Fitting a minibinder to a TetR family regulator

A methionine, flexible and nonpolar, lay amid a largely helical site flanked by charged side chains. The site belonged to the target, a putative TetR family transcriptional regulator from Mycobacteriales. Every structure and outcome described here was computed, and none was measured in a laboratory.

Target sequence: MRSRGKIIDATLGLIATEGFAGASIAAVAASAGVSRQTVYSIFGSREDLVSQALGELAITAMGAIHARLEGITDLTDYLVEFIVAGRSMAAADPALSMLMTSQESHPFFDDGAMSRTREVATQILHPIIVAAPQYAPHVDDIVDMTALLSLSLVVVDDAARTDAELRAFLDRWLRPALEAMPAAAASAPSDE

Starting binder, 64 residues: SKSKEEIEEEFEEAKEEVLEEVKEEIKEAEEKGEGQGKKDKILLRYFFIILKLYAYFYFLFYLS

Computed backbone of the complex, before any changes:
Amino acid sequence: MRSRGKIIDATLGLIATEGFAGASIAAVAASAGVSRQTVYSIFGSREDLVSQALGELAITAMGAIHARLEGITDLTDYLVEFIVAGRSMAAADPALSMLMTSQESHPFFDDGAMSRTREVATQILHPIIVAAPQYAPHVDDIVDMTALLSLSLVVVDDAARTDAELRAFLDRWLRPALEAMPAAAASAPSDE
Amino acid sequence: SKSKEEIEEEFEEAKEEVLEEVKEEIKEAEEKGEGQGKKDKILLRYFFIILKLYAYFYFLFYLS
Repeated sequence: MRSRGKIIDATLGLIATEGFAGASIAAVAASAGVSRQTVYSIFGSREDLVSQALGELAITAMGAIHARLEGITDLTDYLVEFIVAGRSMAAADPALSMLMTSQESHPFFDDGAMSRTREVATQILHPIIVAAPQYAPHVDDIVDMTALLSLSLVVVDDAARTDAELRAFLDRWLRPALEAMPAAAASAPSDE
Repeated sequence: SKSKEEIEEEFEEAKEEVLEEVKEEIKEAEEKGEGQGKKDKILLRYFFIILKLYAYFYFLFYLS
């Protein structure tokens, strides 16, 4: 493993156990088995190091979600799997789990959390909406509902559903609503 | 249309641009004497920007 990769892995490991406070240059260098000078030589600063480690975490997390979405062409199946995958990733990755659930910092859950979640949902939904243009008039509603469910399941969900149970639950509620949307858009009375 | 290699290169360039913006914002916060909590919020914003960016480029990668 190259030194850059070892240093990033060490940084994410320290964040996972101690949050941002654990990711000092000294602690990272010790954990990665390199000198402080080596860390500074590659990254330049603690903030650059942590930024790049968080970037790699984001790429890994989204990559895992995309892998679960690959090949899904049905809008309901796609939305359900995105929501399930998001919860699963947030719970399974130790660094994400620390950053999402820590009471001392709440770094992911500030007054911008819904806006950020909506932006991610918009990008994820783009391919499936292009493939199903009858939903184009409803994209904002679909994005909003997806973001609300995704964020709620990370923040407040203590139901302990397995992924399979959650998938079935979401499918039951979302499928009828989504199947009705194109007809609602087409139903404006001509006598108005 | 763009090759997969071109899309990956564009993603890396976009990632570098965002990183430089975050570094500048951190530097400005340090010059104002702001604490580590403010800098940590800037770093978390980077995480979400990269999530969004990767989602977009994944779409391009699979449709190209």

The binder's second helix laid F47, L51 and Y54 along a nonpolar stretch that included the target's L54, A58 and that methionine, M62. Its first helix passed target E47 and D48. Each candidate was made from the best design so far, called the reference, and compared with it. All swaps were in the binder.

Candidate 1. F11→W enlarged a first-helix ring that rested on target I59. The prediction was that affinity probably did not change. W11 still lay against I59, so the larger ring apparently found nothing more to cover. The starting design remained the reference.

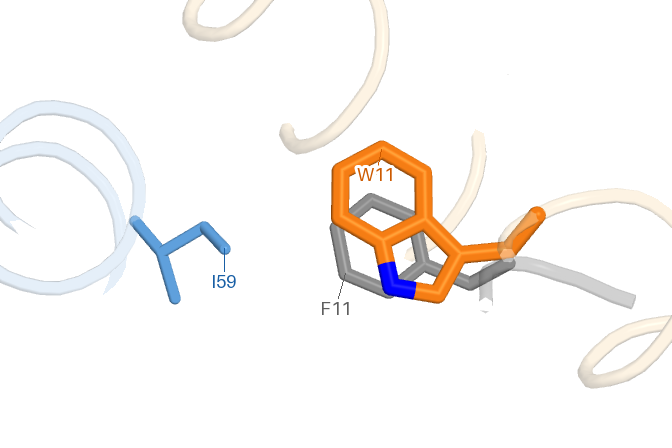
F11→W beside target I59, with the old side chain gray, the new one orange and the target's residues blue. Here and below, any dashes link polar atoms that lie close in one sampled model; a bond that most other predictions lack is treated as absent in the text.

Candidate 2. L19→K replaced a leucine that grazed target D48, S51 and Q52, and A55→F enlarged a second-helix residue seated on target M62 and I124. Carrying both, the binder was predicted to attach less firmly. K19 met target Q52 and F55 added target Q123, but binder F11 left target I59. The ring may have crowded a tight spot, although the lysine could also have been responsible. Neither was kept.

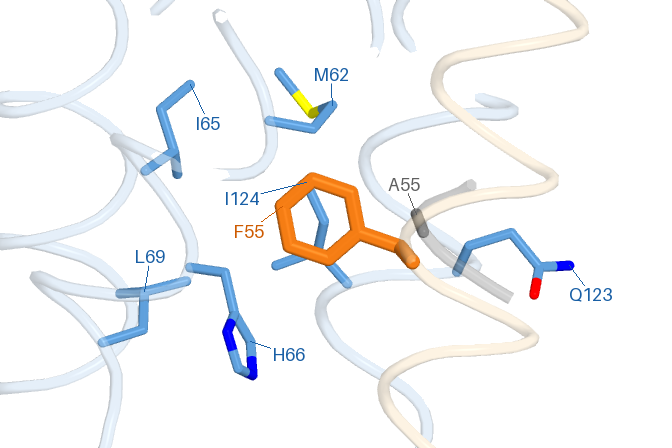
A55→F among target M62, I65, H66, L69, Q123 and I124.

Candidate 3. F11→L removed the ring on target I59, and E30→F removed a negative charge near target E47. So edited, the binder was expected to bind about as strongly. Neither new side chain held a steady contact, the binder shifted, and its K39 lost a salt bridge to target E47. Relief of repulsion may have offset the lost contacts. The reference stood.

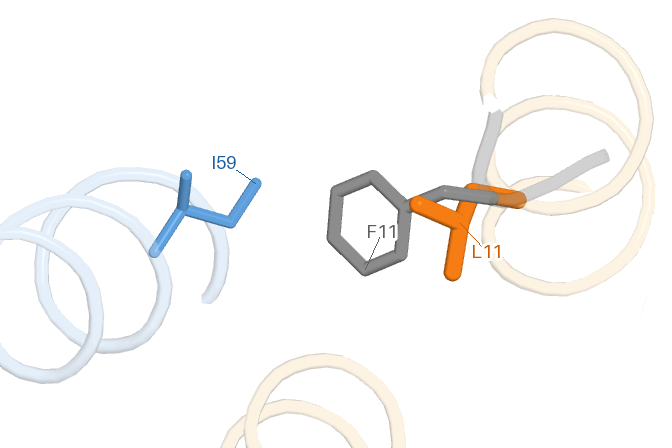
F11→L beside target I59.

Candidate 4. E30→K reversed the first-helix charge that faced target E47. Modeling suggested that the binder gained affinity. K30 lay against E47 and formed a salt bridge with it, while some second-helix contacts rearranged. Turning repulsion into attraction was the likely benefit, and this candidate became the reference.

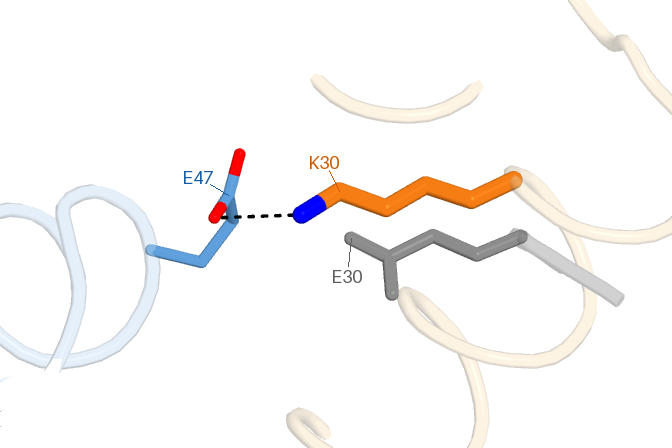
E30→K beside target E47.

Candidate 5. In the second helix, K52→M replaced a lysine paired with target E119, and L53→I altered a residue with no lasting target contact. With these swaps in place, the binder was predicted to bind far more loosely. It could not be placed on the target with confidence, so no new contacts could be read. Methionine has much of lysine's reach without its charge, which made the salt bridge a plausible casualty. The pair was dropped.

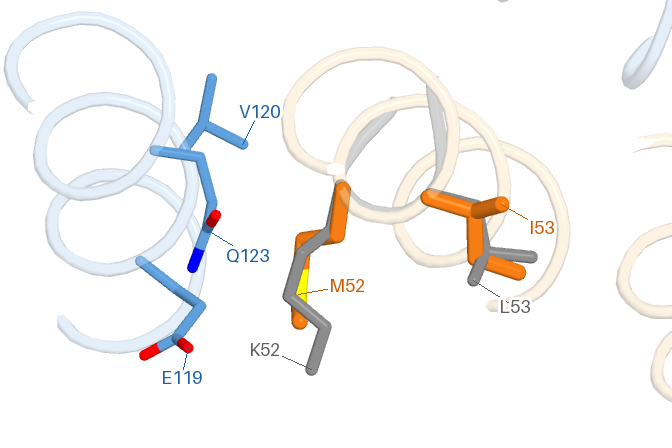
K52→M and L53→I with target E119, V120 and Q123.

Candidate 6. D40→M changed a residue lying against target F20, and Y54→M removed a ring covering target I59, M62 and G63. The computed verdict was a probable large loss of affinity. M40 added target E104 and S105, while M54 kept target I59 and M62 but lost G63. Losing the broad ring may have mattered, as may losing the aspartate, which had paired with target R46 in the starting design. Both swaps were discarded.

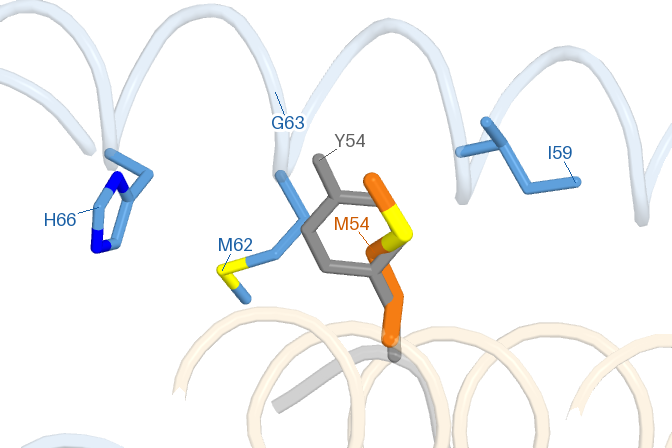
Y54→M with target I59, M62, G63 and H66.

Candidate 7. S3→T altered a loop residue with no steady partner, and F48→I trimmed a second-helix side chain touching target F108 and R116. With these swaps, the modeled binder attached more firmly. T3 stayed free, I48 kept target R116, and binder F47 and K52 gained target L99 and Q123, respectively. The smaller side chain perhaps let its neighbors settle, though neither swap was tested alone. Both joined K30 in the reference.

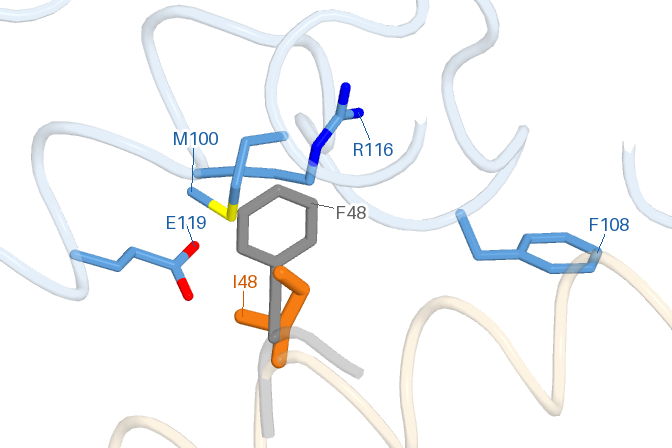
F48→I with target M100, F108, R116 and E119.

Candidate 8. Y56→L changed a residue that brushed target Q123, and L60→A shortened one resting on target P127. The edited binder was expected to bind about as strongly as the reference, which was retained. L56 and A60 only skimmed those same partners, suggesting that these second-helix positions bore little load.

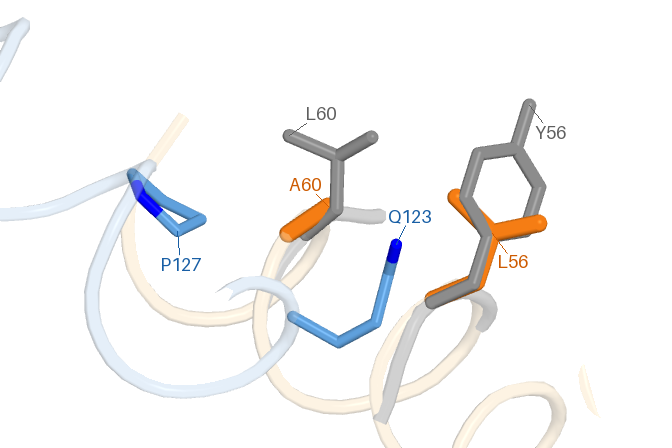
Y56→L and L60→A with target Q123 and P127.

Candidate 9. K52→I replaced the lysine that bridged to target E119 and leaned on Q123, while Y56→L again changed the ring grazing Q123. Modeling indicated that the binder lost much of its affinity. Both new side chains pressed on target Q123, but the link from position 52 to E119 was gone. Since Y56→L had been tolerated in candidate 8, suspicion fell on the lysine swap. The reference was unchanged.

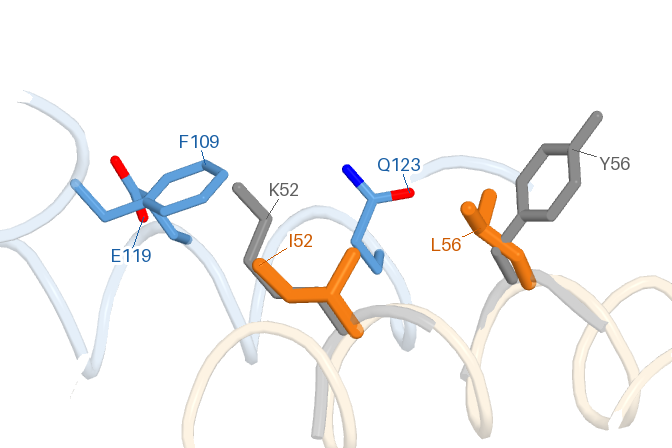
K52→I and Y56→L with target F109, E119 and Q123.

Candidate 10. L19→Y enlarged a first-helix residue that just reached target S51. With tyrosine in place, the binder was predicted to bind much as before. Y19 rested on S51 and hydrogen-bonded to target D48, but binder K23 lost its salt bridge to D48. One polar contact seemed to have been traded for another, and the swap was not kept.

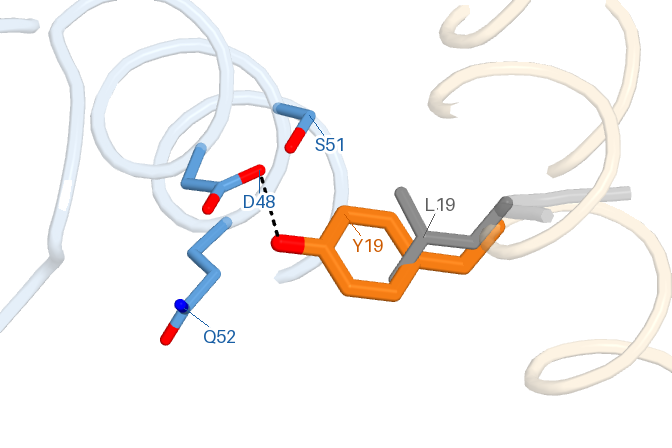
L19→Y with target D48, S51 and Q52.

Candidate 11. E17→K, V22→F and L53→I changed residues without steady target contacts, and Y62→F removed the hydroxyl from a ring lying on target H66. The calculation pointed to a probable gain in affinity. F22 reached target E47 and S51, and F62 moved onto target Y78 and I128, while K17 and I53 found no steady partners. The two phenylalanines plausibly extended the packing at opposite ends of the site, but no single swap could be credited. All four entered the reference.

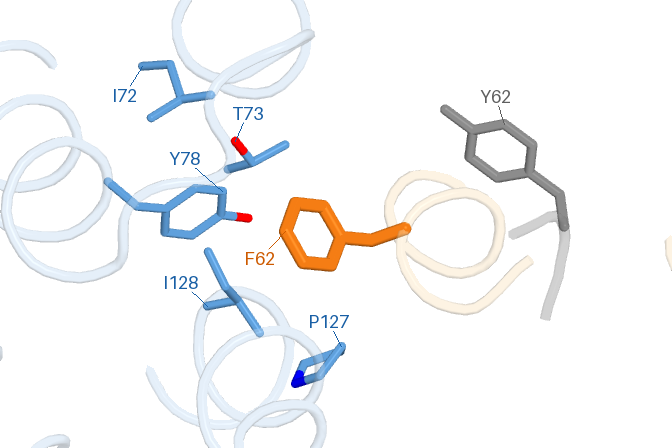
Y62→F, with the old binder laid onto the new pose, near target I72, T73, Y78, P127 and I128.

Candidate 12. I26→A shortened a contact with target E47, and I48→H changed one with target M100 and R116. K52→Y replaced the partner of target E119 and Q123, and Y54→L the ring on target I59 and M62. Carrying all four, the binder was predicted to attach far less firmly. A26 lost contact, L54 added target A58, and H48 and Y52 hydrogen-bonded to target E119 and Q123, respectively. Those bonds apparently could not replace the salt bridges lost at target E119 and E47, though the blame could not be divided. None was kept.

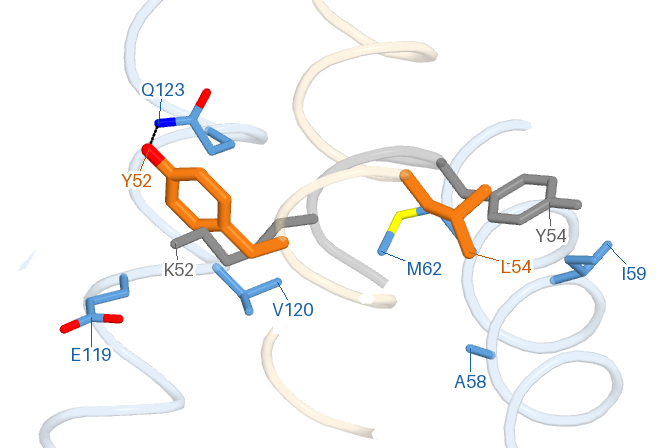
K52→Y and Y54→L with target A58, I59, M62, E119, V120 and Q123.

Candidate 13. E10→I changed a first-helix residue with no regular target contact, and R45→D reversed another charge paired with target E119. So edited, the binder was expected to bind far less strongly. Neither new residue held the target, and nearby second-helix packing thinned. An acid in place of E119's arginine partner was the likelier cause, and the reference stood.

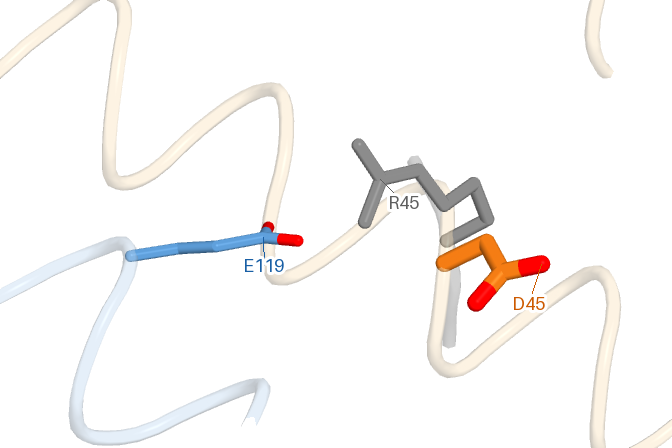
R45→D beside target E119.

Candidate 14. K52→I, now alone, removed the lysine that paired with target E119 and touched Q123. Modeling suggested a large loss of affinity. The binder shifted, and I52 merely grazed target E119, V120 and Q123. A shorter, uncharged side chain presumably could not anchor the helix there, consistent with every other replacement of K52. The lysine stayed.

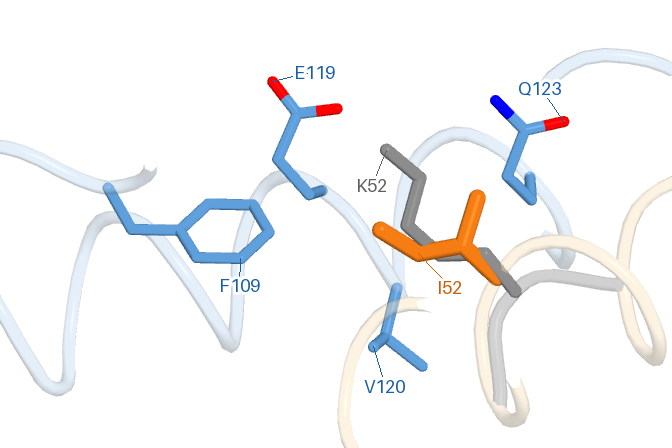
K52→I with target F109, E119, V120 and Q123.

Candidate 15. K2→V altered a loop residue with no steady partner, and Y56→L replaced the ring skimming target Q123. Once both were made, the binder was predicted to bind more loosely. V2 stayed free and L56 still skimmed Q123, while binder Y58 lost a backbone hydrogen bond to target H66. Contacts at the swapped positions did not explain the decline, and the pair was dropped.

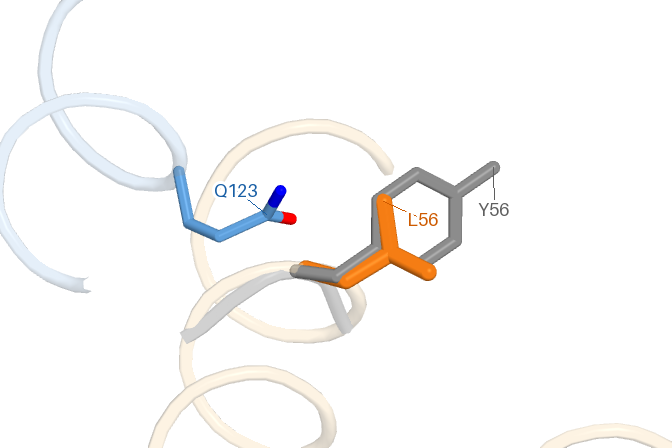
Y56→L beside target Q123.

The best design was candidate 11, carrying S3→T, E17→K, V22→F, E30→K, F48→I, L53→I and Y62→F. It was predicted to bind far better than the starting design, with a confidently modeled interface.

Final sequence: SKTKEEIEEEFEEAKEKVLEEFKEEIKEAKEKGEGQGKKDKILLRYFIIILKIYAYFYFLFFLS

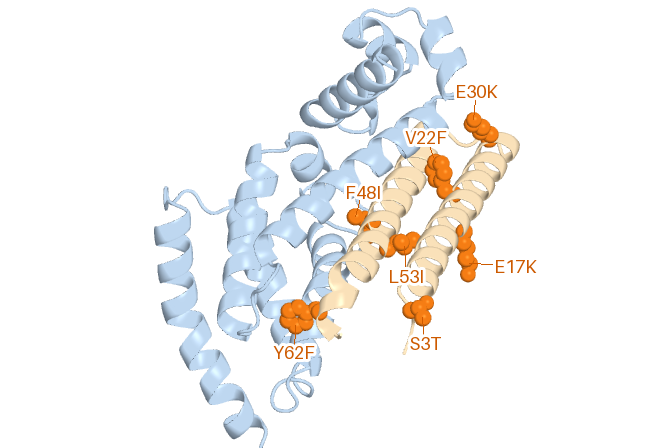
The final complex, with the target pale blue, the binder pale orange and the side chains that differ from the start as orange spheres.

The predictions favored a nonpolar helical face bordered by complementary charges. Binder R45 and K52 paired with target E119, binder K30 and K39 with target E47, and binder D40 with target R46. Single swaps directly supported lysine at positions 30 and 52. Binder L43, L44, F47, I48 and L51 supplied nonpolar packing, and its aromatic Y54, Y58 and F59 covered the target around M62 and H66. Phenylalanines at binder positions 22 and 62 extended that surface, although they were tested only within a group.

The clearest thing to avoid was removing positive charge opposite target E119. On the weaker evidence of combined swaps, the predictions also favored keeping an acid at binder position 40, a ring at 54 and a small side chain at 55.